Nanobody binding at a helical surface of an HPt domain

The nanobody covers a mostly helical surface of an HPt domain-containing protein from Campylobacterota. On this surface, phenylalanines and leucines form a hydrophobic patch among polar and charged side chains.

Target sequence: MGTLMKESLDIAAEKFKSFGFNEEQINQLLATGKRDLEQEIEKLKTLLAEDSFNHEKINQSLHAIKGLLYNLGNNEAGDIMAELKNNQDSSEQINKIKKTLNL

Starting nanobody: QWQLVESGGGLVQAGGSLRLSCTASGFTFSTDLVAWYRQTAGNEREWVAFIDENGGTGYAKSVKGRFTISRDNAKNTVYLQMNSLKPEDTAVYYCATLDMRSRDPNAHHWGQGTPVTVSS

Folding the sequences together gives this model.
Amino acid sequence: MGTLMKESLDIAAEKFKSFGFNEEQINQLLATGKRDLEQEIEKLKTLLAEDSFNHEKINQSLHAIKGLLYNLGNNEAGDIMAELKNNQDSSEQINKIKKTLNL
Amino acid sequence: QWQLVESGGGLVQAGGSLRLSCTASGFTFSTDLVAWYRQTAGNEREWVAFIDENGGTGYAKSVKGRFTISRDNAKNTVYLQMNSLKPEDTAVYYCATLDMRSRDPNAHHWGQGTPVTVSS
């Protein structure tokens, strides 16, 4: 949870700095990225708290989280989300999502 | 080979408007962060605006409320609408792209610039 967010924002900040963005620009970009990723993770938490799982919506949420992680430059975490999305064993998928996101 | 081309610059009177375009060919930037910069002779390049991959925008204080950045991914183009132009806005305007998704640390492109002159 906090480790994924911190890792992703640190990666993004470092890449923005290497590109030559100034502090004002970086702060605005990080705030947007943090908000979007938090919102998608909260959406996924809600889906996982339901009595029966809507796997189509869960996969849509994993797809969205994957994209947000890639946009922050966290390719390794994005790749993990892609593997979770492609898992065909629904029970194993849910358990791995909870473990990966510390839910 | 890729090209990133700015257009729409020129001479305009103070208070007027210009619309700059930044178009990519030979690559796509639909998932890229795009930013505008400007530079006057003898000075460092100044950040003007950005538009991120999801359409989120940011502006330098000096242009906020006067300039609007937008993107049209179908045309592989980003626009900078510049209103209420002042002589202080006179500069060469550059666009730049950054692919945050790329594993290549050099996945960025700069245009050659389009000059804008705002006369009093």
């Amino acid at each position: 949870m906090g480790t994924l967010m911190k890792e992703s924002l640190d990666i993004a900040a470092e890449k923005f700095k290497s590109f030559g963005f100034n502090e004002e620009q970086i702060n605005q970009l990080l705030a947007t990225g943090k908000r979007d990723l938090e919102q998608e993770i909260e959406k996924l938490k809600t889906l996982l708290a339901e009595d029966s799982f809507n796997h189509e919506k869960i996969n849509q949420s994993l797809h969205a989280i994957k994209g947000l992680l890639y946009n922050l430059g966290n390719n390794e975490a994005g790749d993990i989300m892609a593997e979770l999305k492609n898992n065909q064993d629904s029970s194993e998928q849910i358990n791995k999502i909870k473990k990966t996101l510390n839910l | 080979q890729w090209q990133l081309v700015e257009s729409g610059g020129g001479l305009v009177q103070a208070g007027g408007s210009l619309r700059l375009s930044c178009t990519a060919s030979g690559f796509t930037f639909s998932t890229d962060l795009v930013a505008w910069y400007r530079q006057t002779a003898g000075n460092e390049r100044e950040w003007v605006a950005f538009i991120d991959e999801n359409g989120g925008t940011g502006y330098a204080k000096s242009v906020k409320g006067r300039f609007t950045i937008s993107r049209d991914n179908a045309k592989n183009t980003v626009y900078l609408q510049m209103n209420s132009l002042k002589p202080e806005d006179t500069a060469v305007y550059y666009c730049a792209t950054l692919d945050m998704r790329s594993r290549d640390p050099n996945a960025h492109h700069w245009g050659q610039g389009t000059p804008v002159t705002v006369s009093s």

Numbering runs sequentially along each chain and follows no antibody scheme. The nanobody initially makes contact through its three binding loops (CDR1 to CDR3) and part of its framework. Each candidate is made from the template, meaning the best design so far. All structures are computed, and the effect of each change is inferred from the modelled interface rather than measured.

1. E53D+N54F changes CDR2, where Glu53 rests against target Asn71 and Asn54 grazes target Asp36, Leu68 and Asn71. The pair is expected to hurt, so the starting design remains the template. No reliable pose emerges to show whether the shorter acid or the bulky ring is responsible.

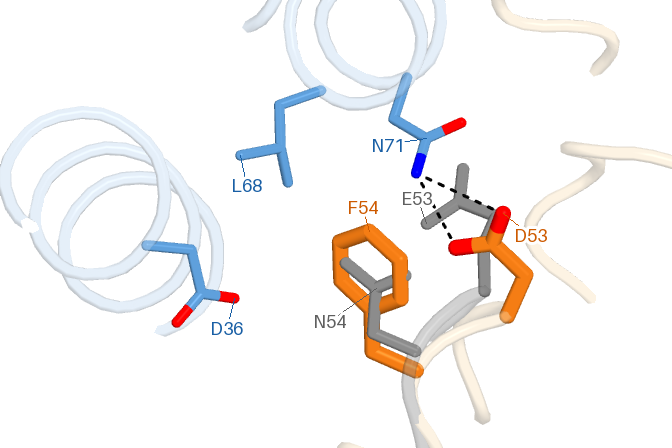
E53D+N54F near target Asp36, Leu68 and Asn71, with old side chains gray, new ones orange and target residues blue. These views use one predicted model apiece and draw its polar contacts as dashes; the text goes by what most predictions agree on, which may be fewer bonds.

2. H108Q replaces a CDR3 histidine that lies against target Phe19. The modelled interface improves greatly, and this candidate becomes the template. Gln108 keeps that contact and adds a hydrogen bond to target Ser18, probably because its flexible amide reaches a partner the ring cannot. Nearby contacts rearrange: binder Tyr37, for example, leaves target Phe21 and hydrogen-bonds to the backbone of target Phe19.

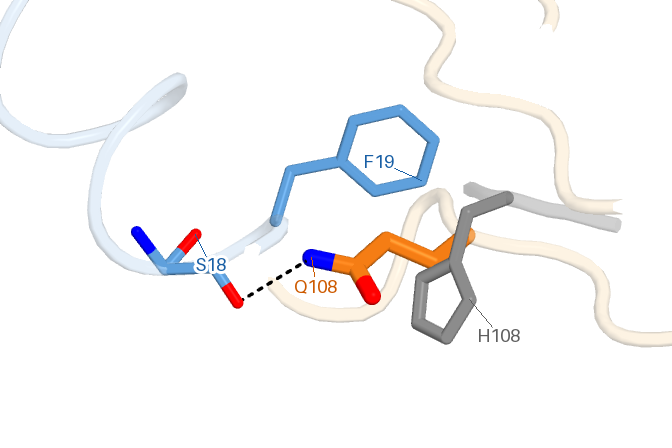
H108Q beside target Ser18 and Phe19.

3. V34A+G58F alters Val34 in CDR1, which has no lasting target contact, and Gly58 in CDR2, which skims target Gln25. The combination is predicted to be deleterious. Phe58 only brushes target Gln28, so its ring seems to gain little, while Ala34 may support the nanobody's fold less well.

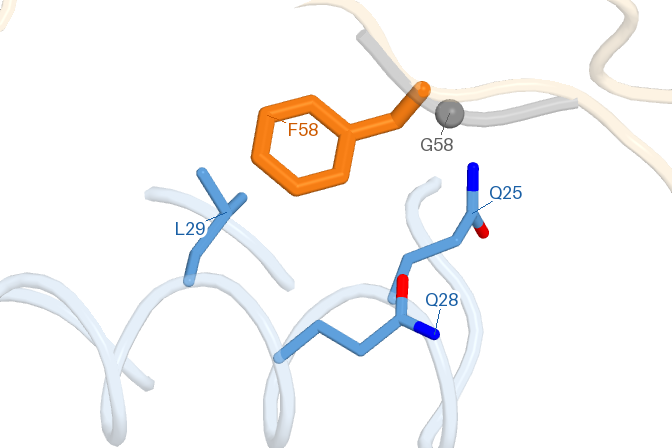
G58F with target Gln25, Gln28 and Leu29.

4. F29I+Q108H changes Phe29, a CDR1 residue without stable target contact, and Gln108, which engages target Ser18 and Phe19. The modelled interaction gets weaker. The restored histidine still touches target Phe19, but the Ser18 bond disappears and the rearrangement seen in candidate 2 reverses, making position 108 the likely cause.

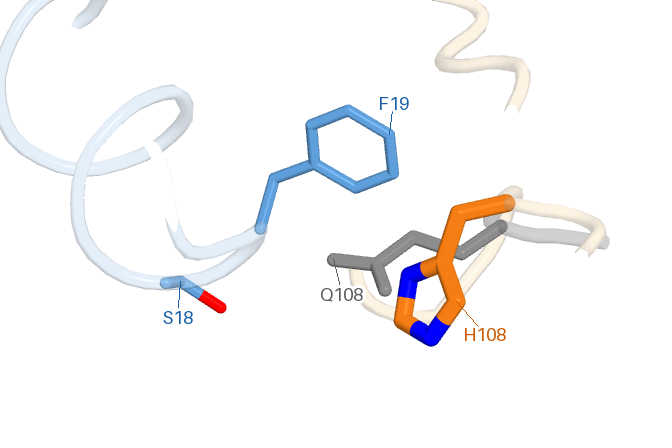
Q108H beside target Ser18 and Phe19.

5. R101F replaces a CDR3 arginine that lies along target Tyr70 and hydrogen-bonds to target Asn71. This is predicted to impair binding severely. The nanobody can no longer be placed with confidence. A phenyl ring cannot donate arginine's hydrogen bond, which may explain the loss.

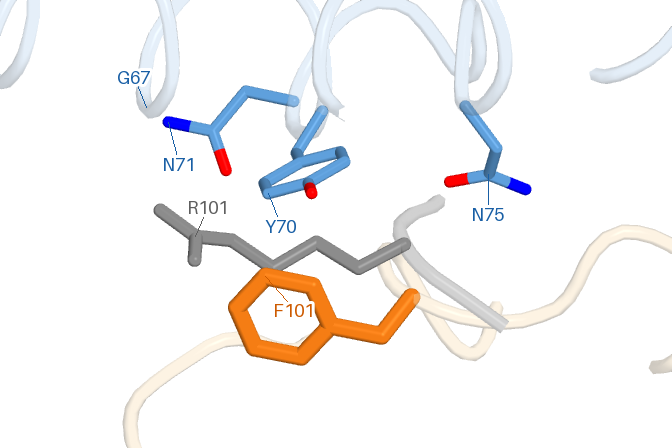
R101F laid onto the template's pose, with target Gly67, Tyr70, Asn71 and Asn75.

6. T97H+S102G changes CDR3, where Thr97 lightly touches target Phe19 and the backbone of Ser102 hydrogen-bonds to target Lys15. The modelled interface deteriorates sharply, leaving no dependable pose. Histidine may crowd its neighbours, or glycine may loosen the loop, but the effects cannot be separated.

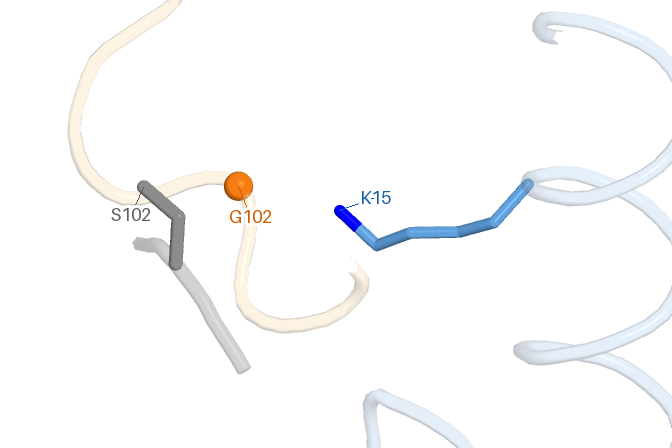
S102G next to target Lys15.

7. M100W replaces a CDR3 methionine nestled among target Ala12, Lys15, Phe16, Asn71 and Leu72, with its backbone hydrogen-bonded to Lys15. The change is expected to hurt badly, and the pose becomes uncertain. A pocket that accepts a slender, flexible methionine probably has no room for a rigid indole.

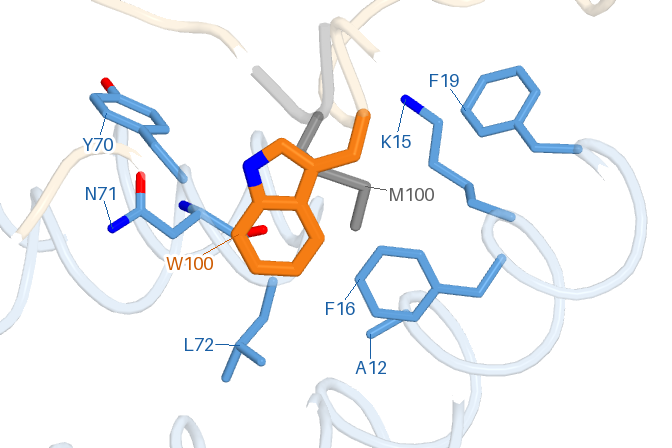
M100W among target Ala12, Lys15, Phe16, Asn71 and Leu72.

8. T97V+R101V substitutes the threonine bordering target Phe19 and the arginine that meets target Tyr70 and Asn71. The pair is predicted to be strongly deleterious, with no trustworthy pose. Given candidate 5, losing the arginine is a plausible cause, although Val97 may contribute.

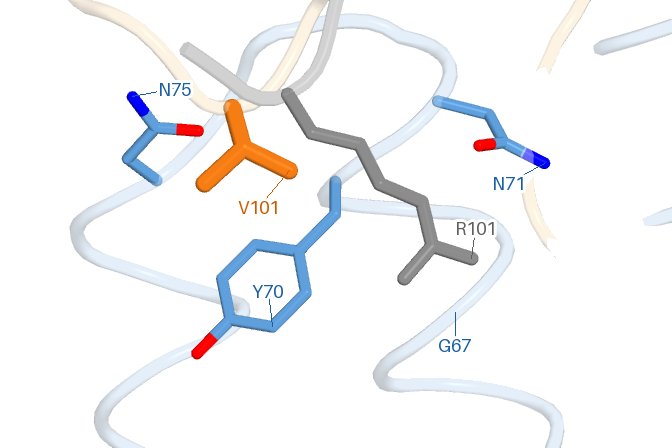
R101V with target Gly67, Tyr70, Asn71 and Asn75.

9. G55Y+Y59L changes CDR2, where Gly55 makes no consistent contact and Tyr59 grazes target Gln25. The modelled interaction gets stronger, and both changes enter the template. Tyr55 settles against target Phe16, Leu29 and Thr32 and hydrogen-bonds to the backbone of target Asn71, while binder Glu53 loses its bond to that asparagine. Leu59 has no steady partner, so the gain probably comes from tyrosine covering hydrophobic surface, though neither change is tested alone.

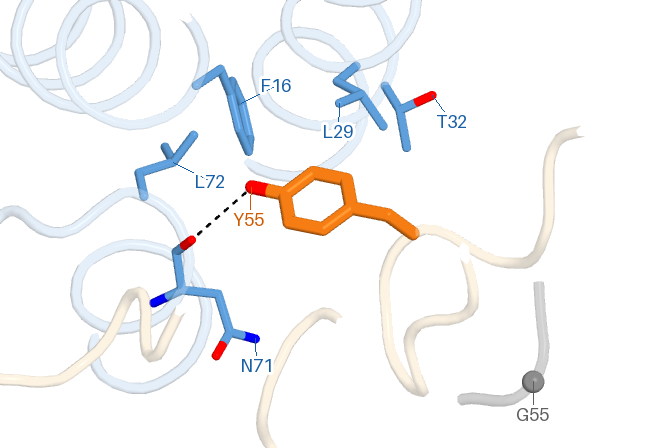
G55Y with target Phe16, Leu29, Thr32 and Asn71, the old binder laid onto the new pose.

10. F29I+N54Q changes the noncontacting Phe29 along with Asn54, which now rests on target Asn71. This candidate is predicted to improve binding and becomes the template. Gln54 hydrogen-bonds to target Asp36 and Asn71, suggesting that an extra methylene lets the amide bridge them. Ile29 is carried forward without a stable target contact, and its own contribution is unknown.

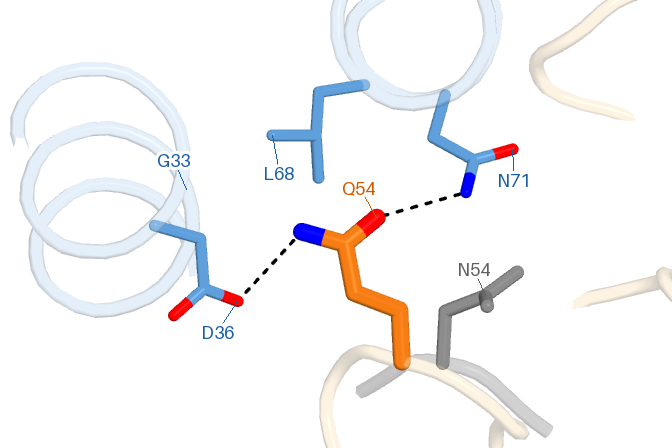
N54Q with target Gly33, Asp36, Leu68 and Asn71.

11. L33V+T97I alters Leu33 in CDR1, which touches target Phe16, Phe19 and Phe21, and Thr97 at the edge of target Phe19. The modelled interface deteriorates. Of those rings, Val33 reaches only Phe21, and Ile97 remains marginal. Valine appears too short to span the aromatic cluster, even though other binder residues pick up contacts there.

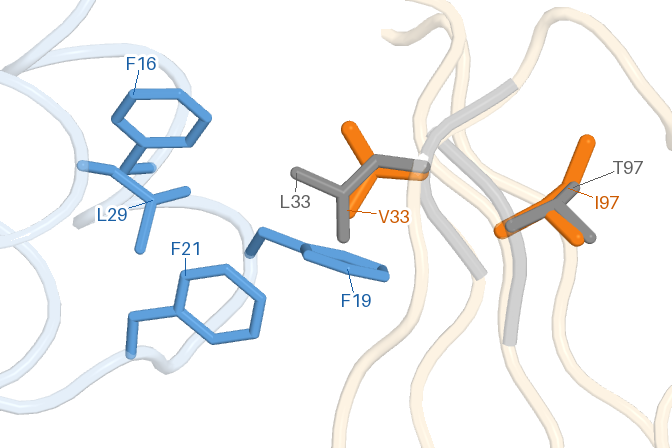
L33V+T97I with target Phe16, Phe19, Phe21 and Leu29.

12. Q54M+R101L replaces the glutamine bridging target Asp36 and Asn71, and the arginine that contacts target Tyr70, Asn71 and, by a backbone hydrogen bond, Asn75. Together they are expected to hurt. Met54 lies against target Leu68 and Asn71, and Leu101 against target Tyr70 and Asn71, but neither forms hydrogen bonds. Packing alone seems a poor substitute here.

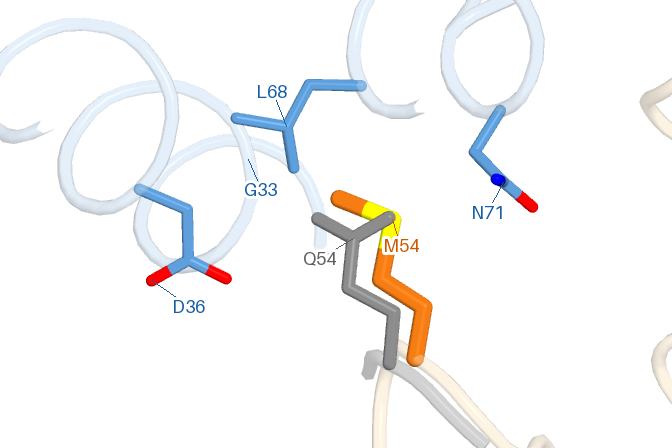
Q54M with target Gly33, Asp36, Leu68 and Asn71.

13. Q54S+T97F changes the same bridging glutamine and the threonine beside target Phe19. The modelled interaction gets much weaker. Ser54 bonds to target Asn71 but not Asp36, presumably for lack of reach. Phe97 still only skims target Phe19, so its bulk may add strain with little return.

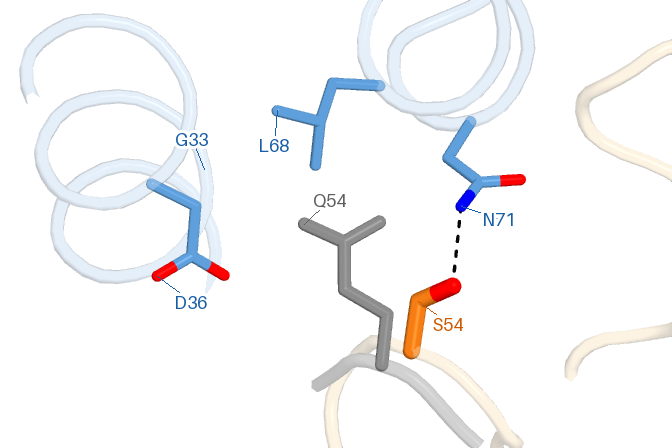
Q54S with target Gly33, Asp36, Leu68 and Asn71.

14. Q54R+Y55L replaces Gln54, the partner of target Asp36 and Asn71, and Tyr55, which covers target Phe16, Leu29 and Thr32. The pair is predicted to impair binding greatly. Arg54 lies along target Gly67, Leu68 and Asn71 without forming a salt bridge to Asp36. Leu55 keeps the hydrophobic partners but loses target Thr32 and the bond to the Asn71 backbone. Lost hydrogen bonds at either position could account for the result.

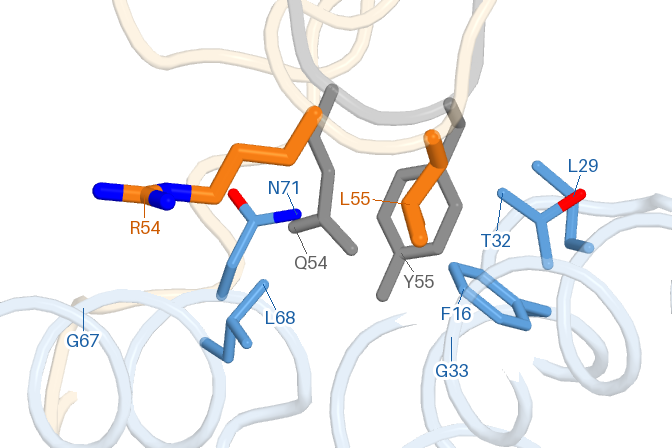
Q54R+Y55L with target Phe16, Leu29, Thr32, Gly67, Leu68 and Asn71.

15. A96I+R103Y changes CDR3, where Ala96 touches target Phe19, and Arg103 rests on target Asn75 and forms a salt bridge with target Asp79. This is expected to hurt considerably. Neither new residue holds a target contact, and binder Ala35 and Tyr37 lose theirs with target Phe19. Both the missing charge and crowding by isoleucine are plausible causes.

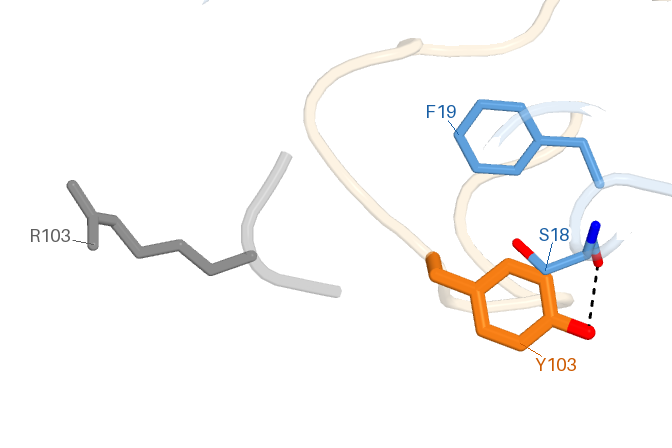
R103Y with the old binder laid onto the new pose and target Ser18 and Phe19 drawn.

16. Q54N+R101Y changes the glutamine bonded to target Asp36 and Asn71 and the arginine engaging target Tyr70, Asn71 and Asn75. The modelled interface deteriorates markedly. Asn54 scarcely reaches the target, and Tyr101 merely leans on target Asn71. The pose shifts, drawing binder Leu33 off target Phe16 and Phe19, which suggests that the lost hydrogen bonds help position the whole nanobody.

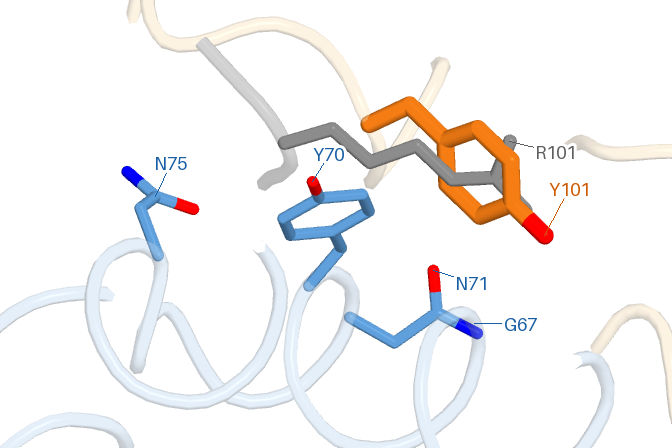
R101Y with target Gly67, Tyr70, Asn71 and Asn75.

17. Y55L+S102D replaces the tyrosine spanning target Phe16, Leu29, Thr32 and Asn71, and the serine whose backbone bonds to target Lys15. The combination is predicted to be highly deleterious. Asp102 preserves the backbone bond, while Leu55 retains only target Phe16 and Leu29. Binder Gln54 and Gln108 also lose hydrogen bonds, so one or both changes may disturb the wider polar network.

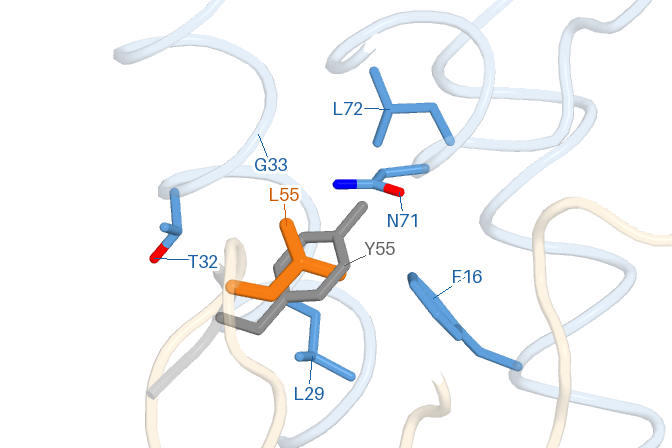
Y55L with target Phe16, Leu29, Thr32 and Asn71.

18. A35R+R103K changes Ala35 in CDR1, tucked against target Phe19 and Phe21, and Arg103, which meets target Asn75 and Asp79. The modelled interaction gets far weaker. The pose shifts, Arg35 touches only target Phe21, and Lys103 makes no lasting contact despite keeping the positive charge. Arginine is probably too large for position 35, so lysine's lost contact could reflect either that displacement or its own shorter reach.

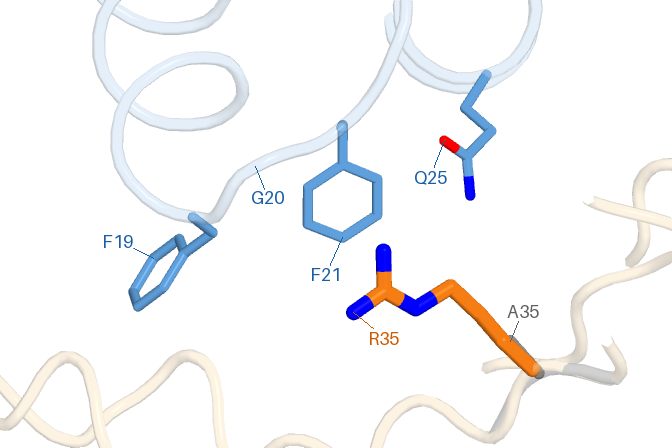
A35R with target Phe19, Gly20, Phe21 and Gln25, the old binder laid onto the new pose.

The best design overall is candidate 10, which carries F29I+N54Q+G55Y+Y59L+H108Q. Its interface is modelled with confidence and is predicted to be far better than the starting one.

Final nanobody: QWQLVESGGGLVQAGGSLRLSCTASGFTISTDLVAWYRQTAGNEREWVAFIDEQYGTGLAKSVKGRFTISRDNAKNTVYLQMNSLKPEDTAVYYCATLDMRSRDPNAQHWGQGTPVTVSS

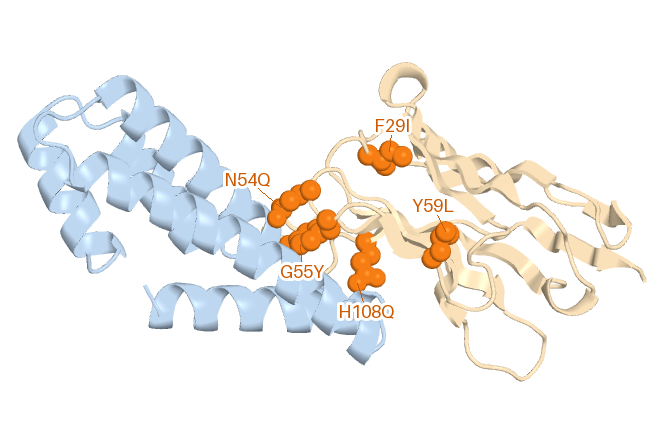
The final complex, with the target pale blue, the binder pale orange and side chains that differ from the start as orange spheres.

The predictions favor a binder that fits closely around target Phe16, Phe19 and Phe21. Binder Leu33 spans these rings, small alanines at 35 and 96 leave them room, and Trp47, Phe50, Leu98 and Trp110 complete the hydrophobic cover. A flexible methionine suits the pocket at binder position 100, while tyrosine at 55 offers both a ring for packing and a hydroxyl for hydrogen bonding.

Around this core, the predictions favor polar side chains of suitable reach: Gln54 for target Asp36 and Asn71, Gln108 for target Ser18, Arg101 for target Tyr70 and Asn71, and Arg103 for target Asp79. They disfavor extra bulk at binder positions 35, 96 and 100, a shorter residue at 33 or 54, leucine at 55, and hydrophobic or aromatic replacements at 101. No candidate that replaces binder Thr97 is expected to help. Only positions 100, 101 and 108 are tested by single changes, so the other preferences are less certain.